# A minibinder against a Panacea domain-containing protein

A tryptophan, with an aspartate next to it on the same helix, was the landmark of this site on a Panacea domain-containing protein from Bacillales. Facing it was a helical minibinder of 69 residues.

Target sequence: MAKVRDVINYLRYLRDLDEKNGEYYSLSNLKLQKLLYYCQGGHYKWDNEKLMKDAKFEAWRYGPVIPSVYREYNRYGQNDIPALLYEDFNLSLNEEETIKAVWAQLKELHAYTLVNSSHDEAPWVNNYKEGLNNPIRNKEIRKFFREEN

Starting binder sequence: MTKRAVVELATFVRQNVPDEEQRKGVLRQLYKGGLDAEEAIAALEQKVAQGELDPEVVRAVIAKIRELA

Predicted structure:
């Protein structure tokens, strides 16, 4: 089981690797939040396991968010999160493969496209209330991604 | 589909669908298909029927899905 920090750094690593190959993909705070949600869900889908042991999602207006991560990266505003200076992540091969698959599918899509997708999914729909930041339980994410909802 | 097949399919789409709107449209449907080959094919065919995706683009993508399955 990984930490949220390791998954973030691997996503930054993949974005940086694509840039070295001449492929430029945005990675803003908002897009990062969606990618983390789909990485968590994807790992449940493919491996029936929790990817990030310390992920605490909430239902925000802009979809599922990990508030501690949002606050950490809020200093970059709407700009891309900076390049990863060192390969600072500890992940199993299976965990890396989940993150690679999610990045490969979603890297070209705009953050608001991902937000809109999450707005149609039970984990957000069942928990979102205007003016509140209700938690999204990991077992609700697992249920949605393992089942046809 | 396996994680490796998903990566390979996404790479194929980016390399072989030059039109940005068609490419993004295909990638959205592959994601929504729940990563199951049959669901992905059905979703793509529905978008062709709705006039949203190019039949020739989708035919090529479906052929690739079947190769990877």
């Amino acid at each position: 089981m990984a930490k949220v920090r390791d998954v973030i750094n691997y996503l930054r690593y993949l974005r940086d690797l694509d840039e070295k190959n001449g492929e430029y993909y945005s990675l803003s705070n908002l897009k990062l939040q969606k990618l983390l949600y789909y990485c968590q869900g994807g790992h449940y889908k493919w491996d029936n396991e929790k990817l990030m042991k310390d992920a605490k999602f909430e239902a925000w207006r802009y979809g599922p968010v990990i508030p501690s991560v949002y606050r950490e990266y809020n200093r970059y505003g709407q700009n891309d999160i900076p390049a990863l200076l060192y390969e600072d992540f500890n992940l199993s091969l299976n965990e890396e493969e989940t993150i690679k698959a999610v990045w490969a599918q979603l890297k070209e899509l705009h953050a608001y496209t991902l937000v809109n997708s999450s707005h149609d999914e039970a984990p957000w729909v069942n928990n979102y209330k205007e003016g509140l930041n209700n938690p999204i339980r990991n077992k609700e994410i697992r249920k949605f991604f393992r089942e046809e909802n | 589909m396996t994680k490796r097949a998903v990566v390979e399919l996404a790479t194929f789409v980016r390399q072989n669908v030059p039109d940005e709107e068609q490419r993004k449209g295909v990638l959205r449907q592959l994601y929504k298909g729940g990563l199951d080959a049959e669901e992905a094919i059905a979703a793509l065919e529905q978008k062709v029927a709705q006039g949203e995706l190019d039949p020739e683009v989708v035919r090529a993508v479906i052929a690739k899905i079947r190769e990877l399955a």

All structures and binding changes here were predicted by a computational model, not measured. Each trial made one or more swaps in the template, the best binder up to that point.

## Helix 1 and the target's charged surface

In trial 1, R14V came out behind in the prediction. Binder Arg14 had hydrogen-bonded to the backbone of target Ala104 and lain against Lys107, despite their like charges. Valine, short and unable to donate that bond, only grazed target Tyr25 and Glu108.

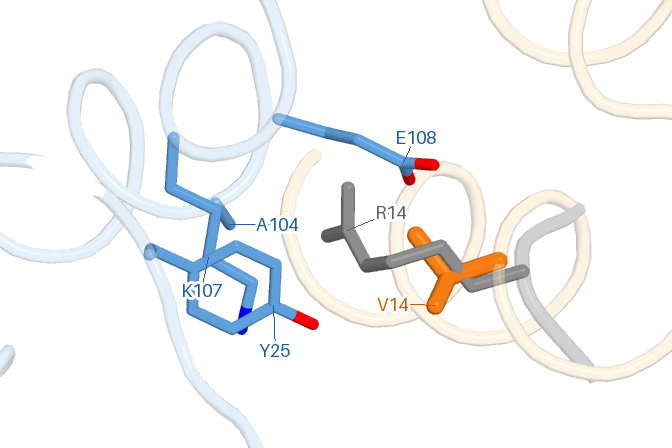
R14V near target Ala104, Lys107 and Glu108, with the old side chain gray, the new one orange and target residues blue. In every panel, a dashed line is a polar contact in that particular model; the text counts only contacts that most of the models share.

Trial 2, K3L, made the modelled interaction much weaker. Binder Lys3 had rested against target Trp46, Glu97, Thr98 and Ala101, forming a salt bridge with Asp47 and hydrogen bonds with Asn94 and Thr98. The leucine variant could not be placed reliably, plausibly because that polar network needed lysine's charged tip.

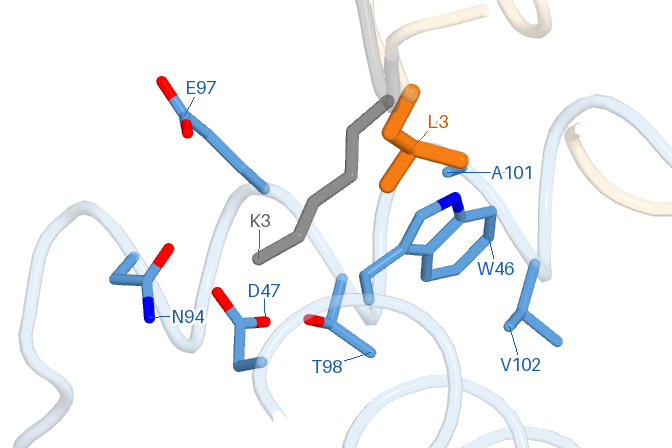
K3L laid onto the earlier pose, near target Trp46, Asp47, Asn94 and Thr98.

## Helix 2 and the start of helix 1

With K24H in trial 3, the modelled interaction got stronger. Histidine kept the lysine's contacts with target Glu108 and Leu109 and added a hydrogen bond to Glu108, a likely source of the gain. Binder Tyr31 also met target Ser117. This variant became the template.

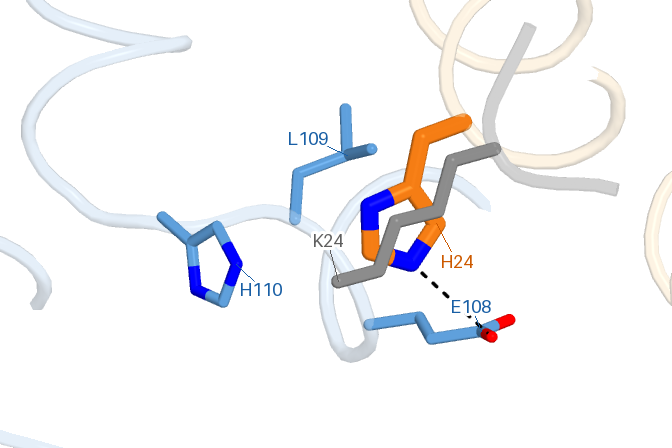
K24H beside target Glu108, Leu109 and His110.

Trial 4, K3M/L30N, fell far behind in the prediction. Methionine lay against target Trp46, Glu97 and Ala101 but made none of lysine's polar bonds. Binder position 30, on helix 2, only brushed target Gln105 before and after. Losing lysine was the likelier cause, though the swaps were not separated.

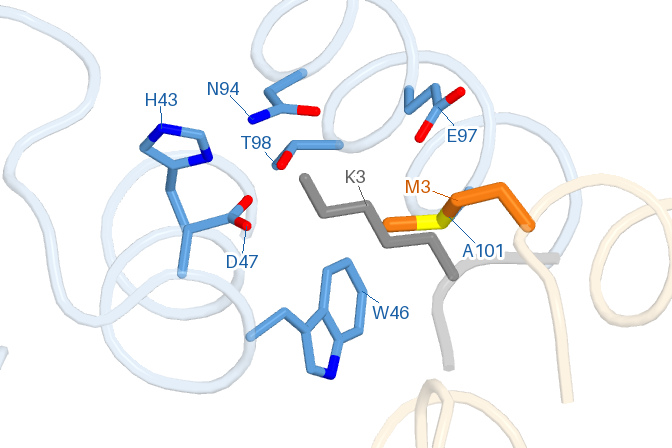
K3M among target Trp46, Asp47, Glu97 and Ala101.

The K3E/D36N variant of trial 5 was far less likely to bind, by the model, and had no dependable placement. Glutamate would have brought negative charge toward target Asp47 and Glu97, suggesting repulsion. Binder Asp36, in a loop, had lacked a steady contact, but its swap could not be ruled out as a factor.

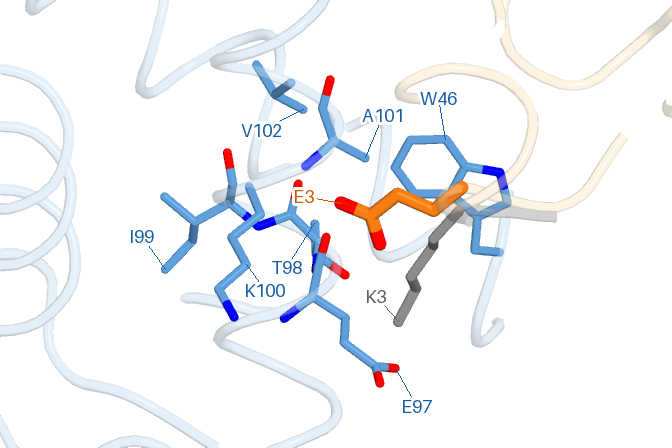
K3E laid onto the earlier pose, near target Trp46, Glu97 and Thr98.

In trial 6, R28Q left predicted binding about the same. Both side chains reached from helix 2 to target Thr113, so the positive charge seemed dispensable. The template kept Arg28.

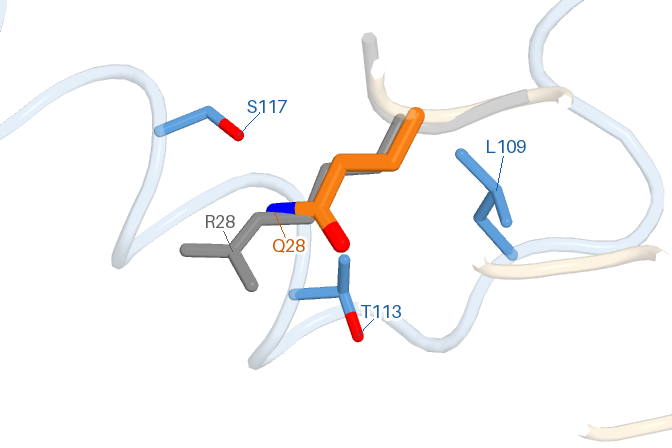
R28Q near target Leu109, Thr113 and Ser117.

Trial 7, Y31F/A43R, came out ahead in the prediction. Lacking tyrosine's hydroxyl, binder Phe31 gave up a hydrogen bond to target Ser117, but stayed against Tyr38, Gln105, Leu106 and Ser117 and added Leu114. These partly nonpolar surroundings may have suited a plain ring. Binder Arg43, on helix 3, had no steady partner, while binder Lys32 gained a salt bridge to target Asp120. Neither swap could be credited alone, and both were carried forward.

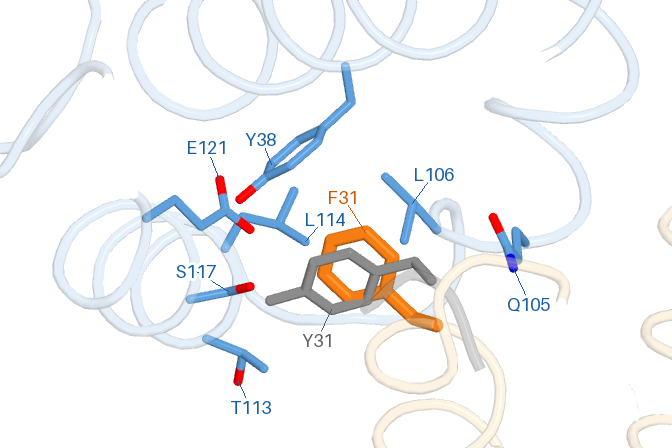
Y31F among target Tyr38, Leu106, Leu114 and Ser117.

H24Y/L27H, in trial 8, finished about level in the prediction. Binder Tyr24 traded a hydrogen bond to the target's Glu108 backbone for bonds to Thr113 and the His110 backbone. Binder His27 kept leucine's contact with target Glu108 and also hydrogen-bonded to it, while binder Val7 lost target Ala104. New polar bonds must repay the cost of shedding water, which may explain the tie. Neither swap was kept.

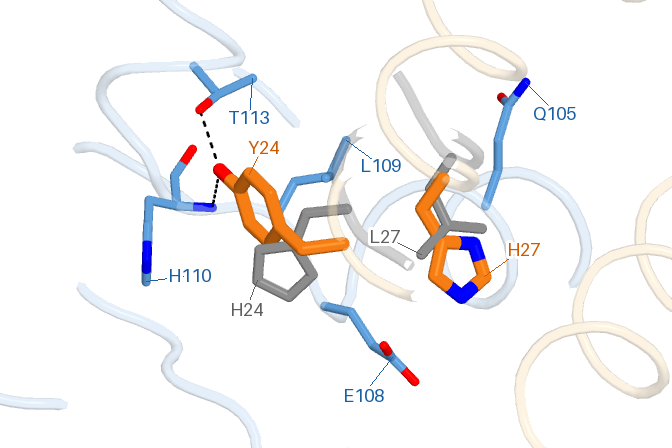
H24Y/L27H beside target Glu108, Leu109, His110 and Thr113.

## Around target Trp46

Trial 9, V6L, was predicted to strengthen binding. On helix 1, leucine retained valine's contacts with target Trp46 and Ala101 but dropped Gln105. Binder Val7, Ala10 and Phe31 gained target Lys100, Gln105 and Trp46, respectively, while binder Met1, Phe31 and Lys32 lost their links to target Trp46, Ser117 and Asp120. The larger side chain perhaps settled the whole interface differently. Leu6 joined the template.

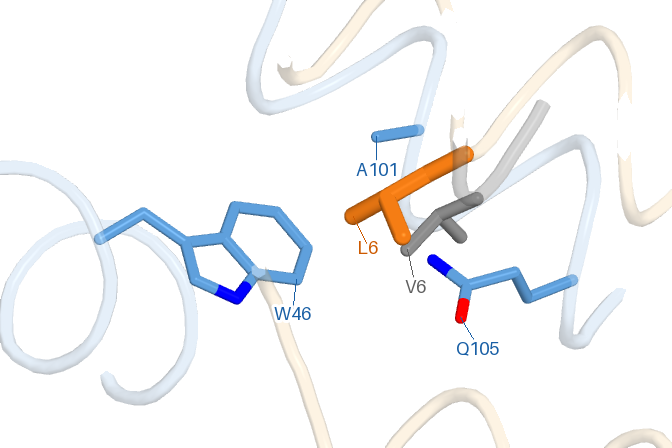
V6L beside target Trp46, Ala101 and Gln105.

Trial 10, L35M, was predicted to weaken binding. Either residue in this binder loop touched target Trp46, so the local contact did not explain the result. Shifts elsewhere included the loss of a salt bridge that binder Arg14 by then made with target Glu108.

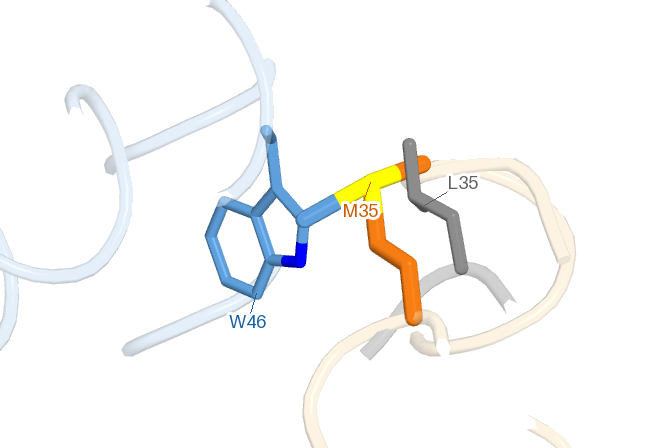
L35M beside target Trp46.

## Helix 3 and the end of the target chain

R43V put trial 11 behind in the prediction. In this template, binder Arg43 hydrogen-bonded to the backbone of target Asn149. Valine made no lasting contact, presumably for want of length and a donor group.

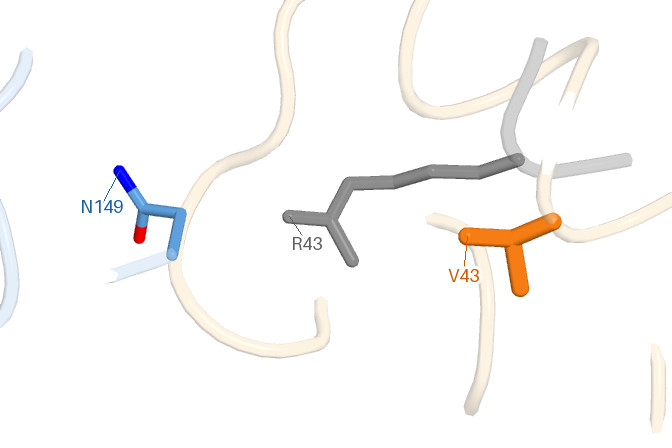
R43V near target Asn149.

After R43K in trial 12, the modelled interaction was essentially unchanged. Lysine preserved the bond to the target's Asn149 backbone, suggesting that either long, positive donor would serve. Arg43 stayed.

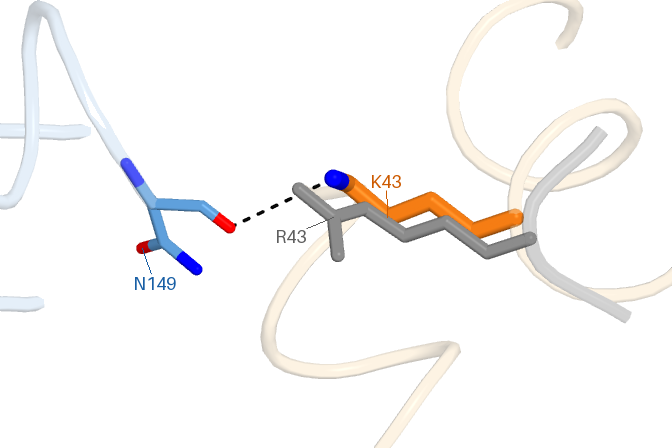
R43K near target Asn149.

## Across the face of helices 1 and 2

In trial 13, K3F made the design much less likely to bind, by the model, and left its placement uncertain. A phenyl ring could not replace lysine's bonds to target Asp47, Asn94 and Thr98, a probable weakness of all the replacements tried here.

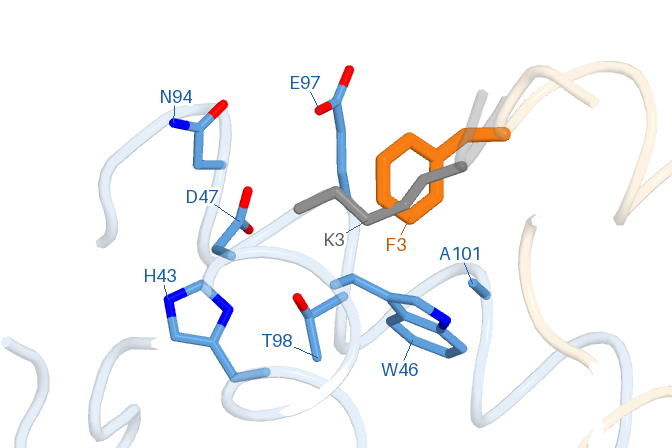
K3F near target Trp46, Asp47, Asn94 and Thr98.

Trial 14 combined R23L/F31W, and the modelled interaction got far weaker. Binder Leu23 still touched target Glu108 but lacked arginine's salt bridge. The bulkier Trp31 reached target Val102 while losing Trp46, Phe145 and the hydrogen bond from its own backbone to Gln105. Lost charge, poorer fit or both could have been responsible.

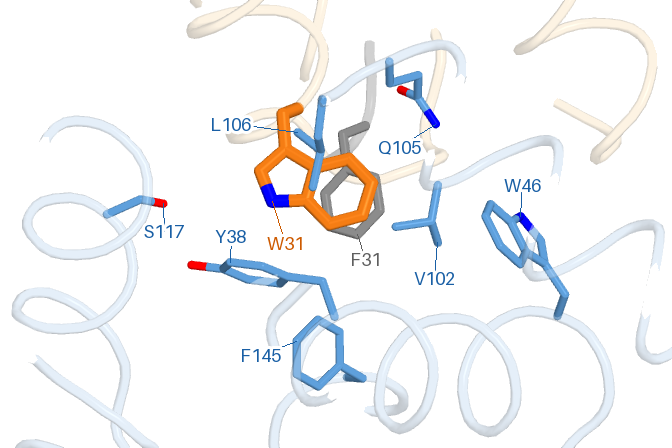
F31W among target Tyr38, Trp46, Val102 and Phe145.

R14T, in trial 15, weakened predicted binding. Threonine only skimmed target Tyr25 and Glu108, giving up arginine's bond to the Ala104 backbone, contact with Lys107 and salt bridge to Glu108. Taken with valine, this suggested that a short side chain was inadequate even when polar.

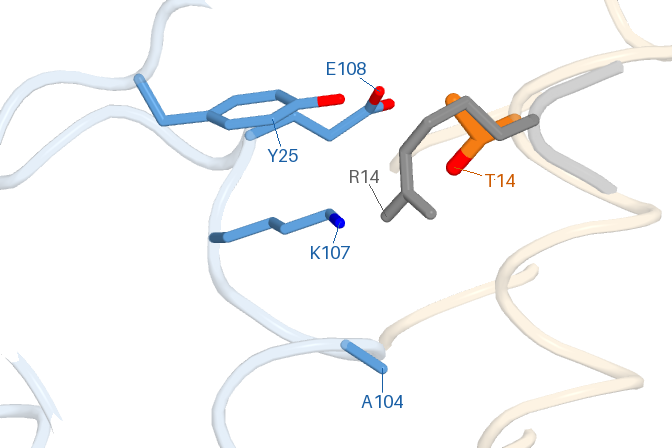
R14T near target Tyr25, Ala104, Lys107 and Glu108.

Trial 16, F31G, came out behind in the prediction. The binder backbone still hydrogen-bonded to target Gln105, but the ring's contacts with Tyr38, Trp46, Gln105, Leu106 and Phe145 vanished. Glycine probably left this largely aromatic pocket unfilled.

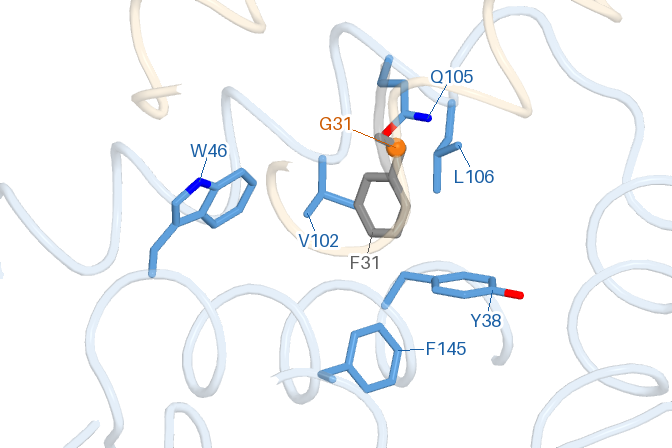
F31G among target Tyr38, Trp46, Leu106 and Phe145.

With E20N in trial 17, predicted binding weakened sharply. Binder Glu20 had merely brushed target His110, and asparagine had no steady partner, a difference too small to explain the drop. Glutamate may have stabilized the start of helix 2, as acidic residues often do.

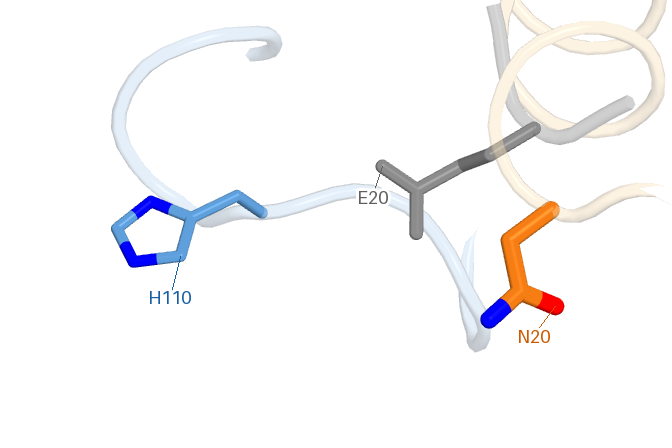
E20N near target His110.

The A10S variant of trial 18 was less likely to bind, by the model. Alanine had nestled against target Ala104 and Gln105, whereas serine kept only Ala104. Its hydroxyl may have been costly to bury without a target partner.

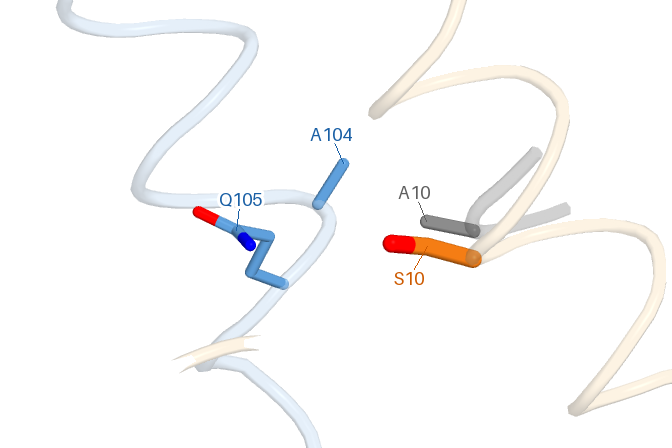
A10S beside target Ala104 and Gln105.

In trial 19, H24D made the modelled interaction weaker. Histidine had hydrogen-bonded to both the side chain and backbone of target Glu108. Aspartate lost those bonds and scarcely reached target Leu109, possibly because the glutamate repelled it.

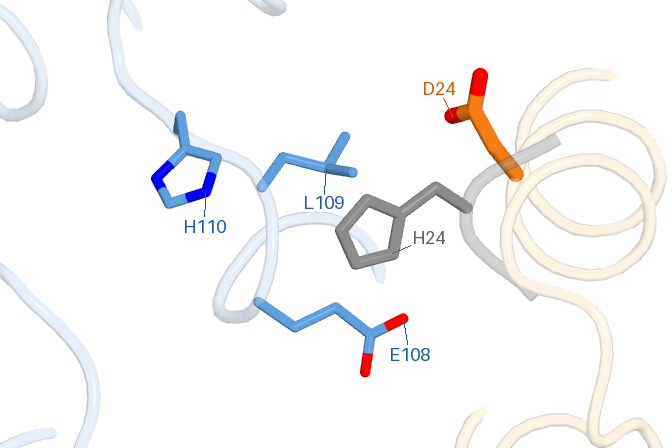
H24D beside target Glu108, Leu109 and His110.

## The whole interface

The best design of the series carried V6L/K24H/Y31F/A43R. It came out far ahead of the start in the prediction, with a confidently modelled interface.

Final binder sequence: MTKRALVELATFVRQNVPDEEQRHGVLRQLFKGGLDAEEAIARLEQKVAQGELDPEVVRAVIAKIRELA

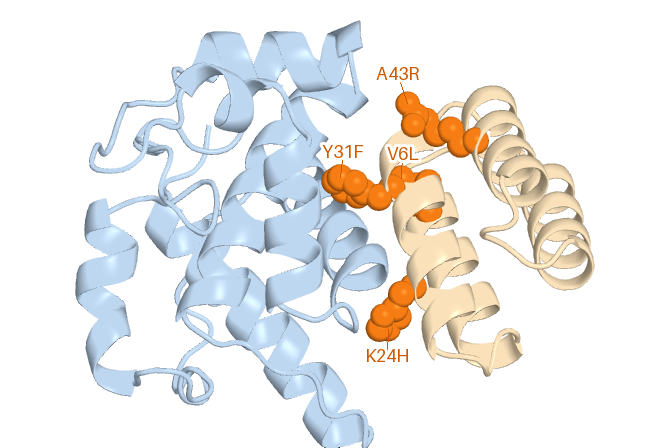
The final complex, with the target pale blue, the binder pale orange and the side chains that differ from the start as orange spheres.

On binder helix 1, the predictions most clearly favored Lys3, its stem against target Trp46 and its tip bonded to Asp47, Asn94 and Thr98. They also preferred the larger leucine at position 6, a small nonpolar alanine at 10, and a long arginine at 14 reaching target Ala104 and Glu108.

On helix 2, they favored a hydrogen-bonding ring such as histidine at 24, facing target Glu108, and phenylalanine at 31, filling the target's aromatic pocket. Glu20 was best retained for reasons the contacts left open, and Arg23 supplied a salt bridge never tested alone. Farther along the binder, they preferred leucine to methionine at 35 and a long, positive donor at 43, while position 28 tolerated glutamine.

The predictions argued against nonpolar or acidic residues at binder position 3, short side chains at 14 and 43, serine at 10, asparagine at 20, aspartate at 24, and glycine or possibly tryptophan at 31.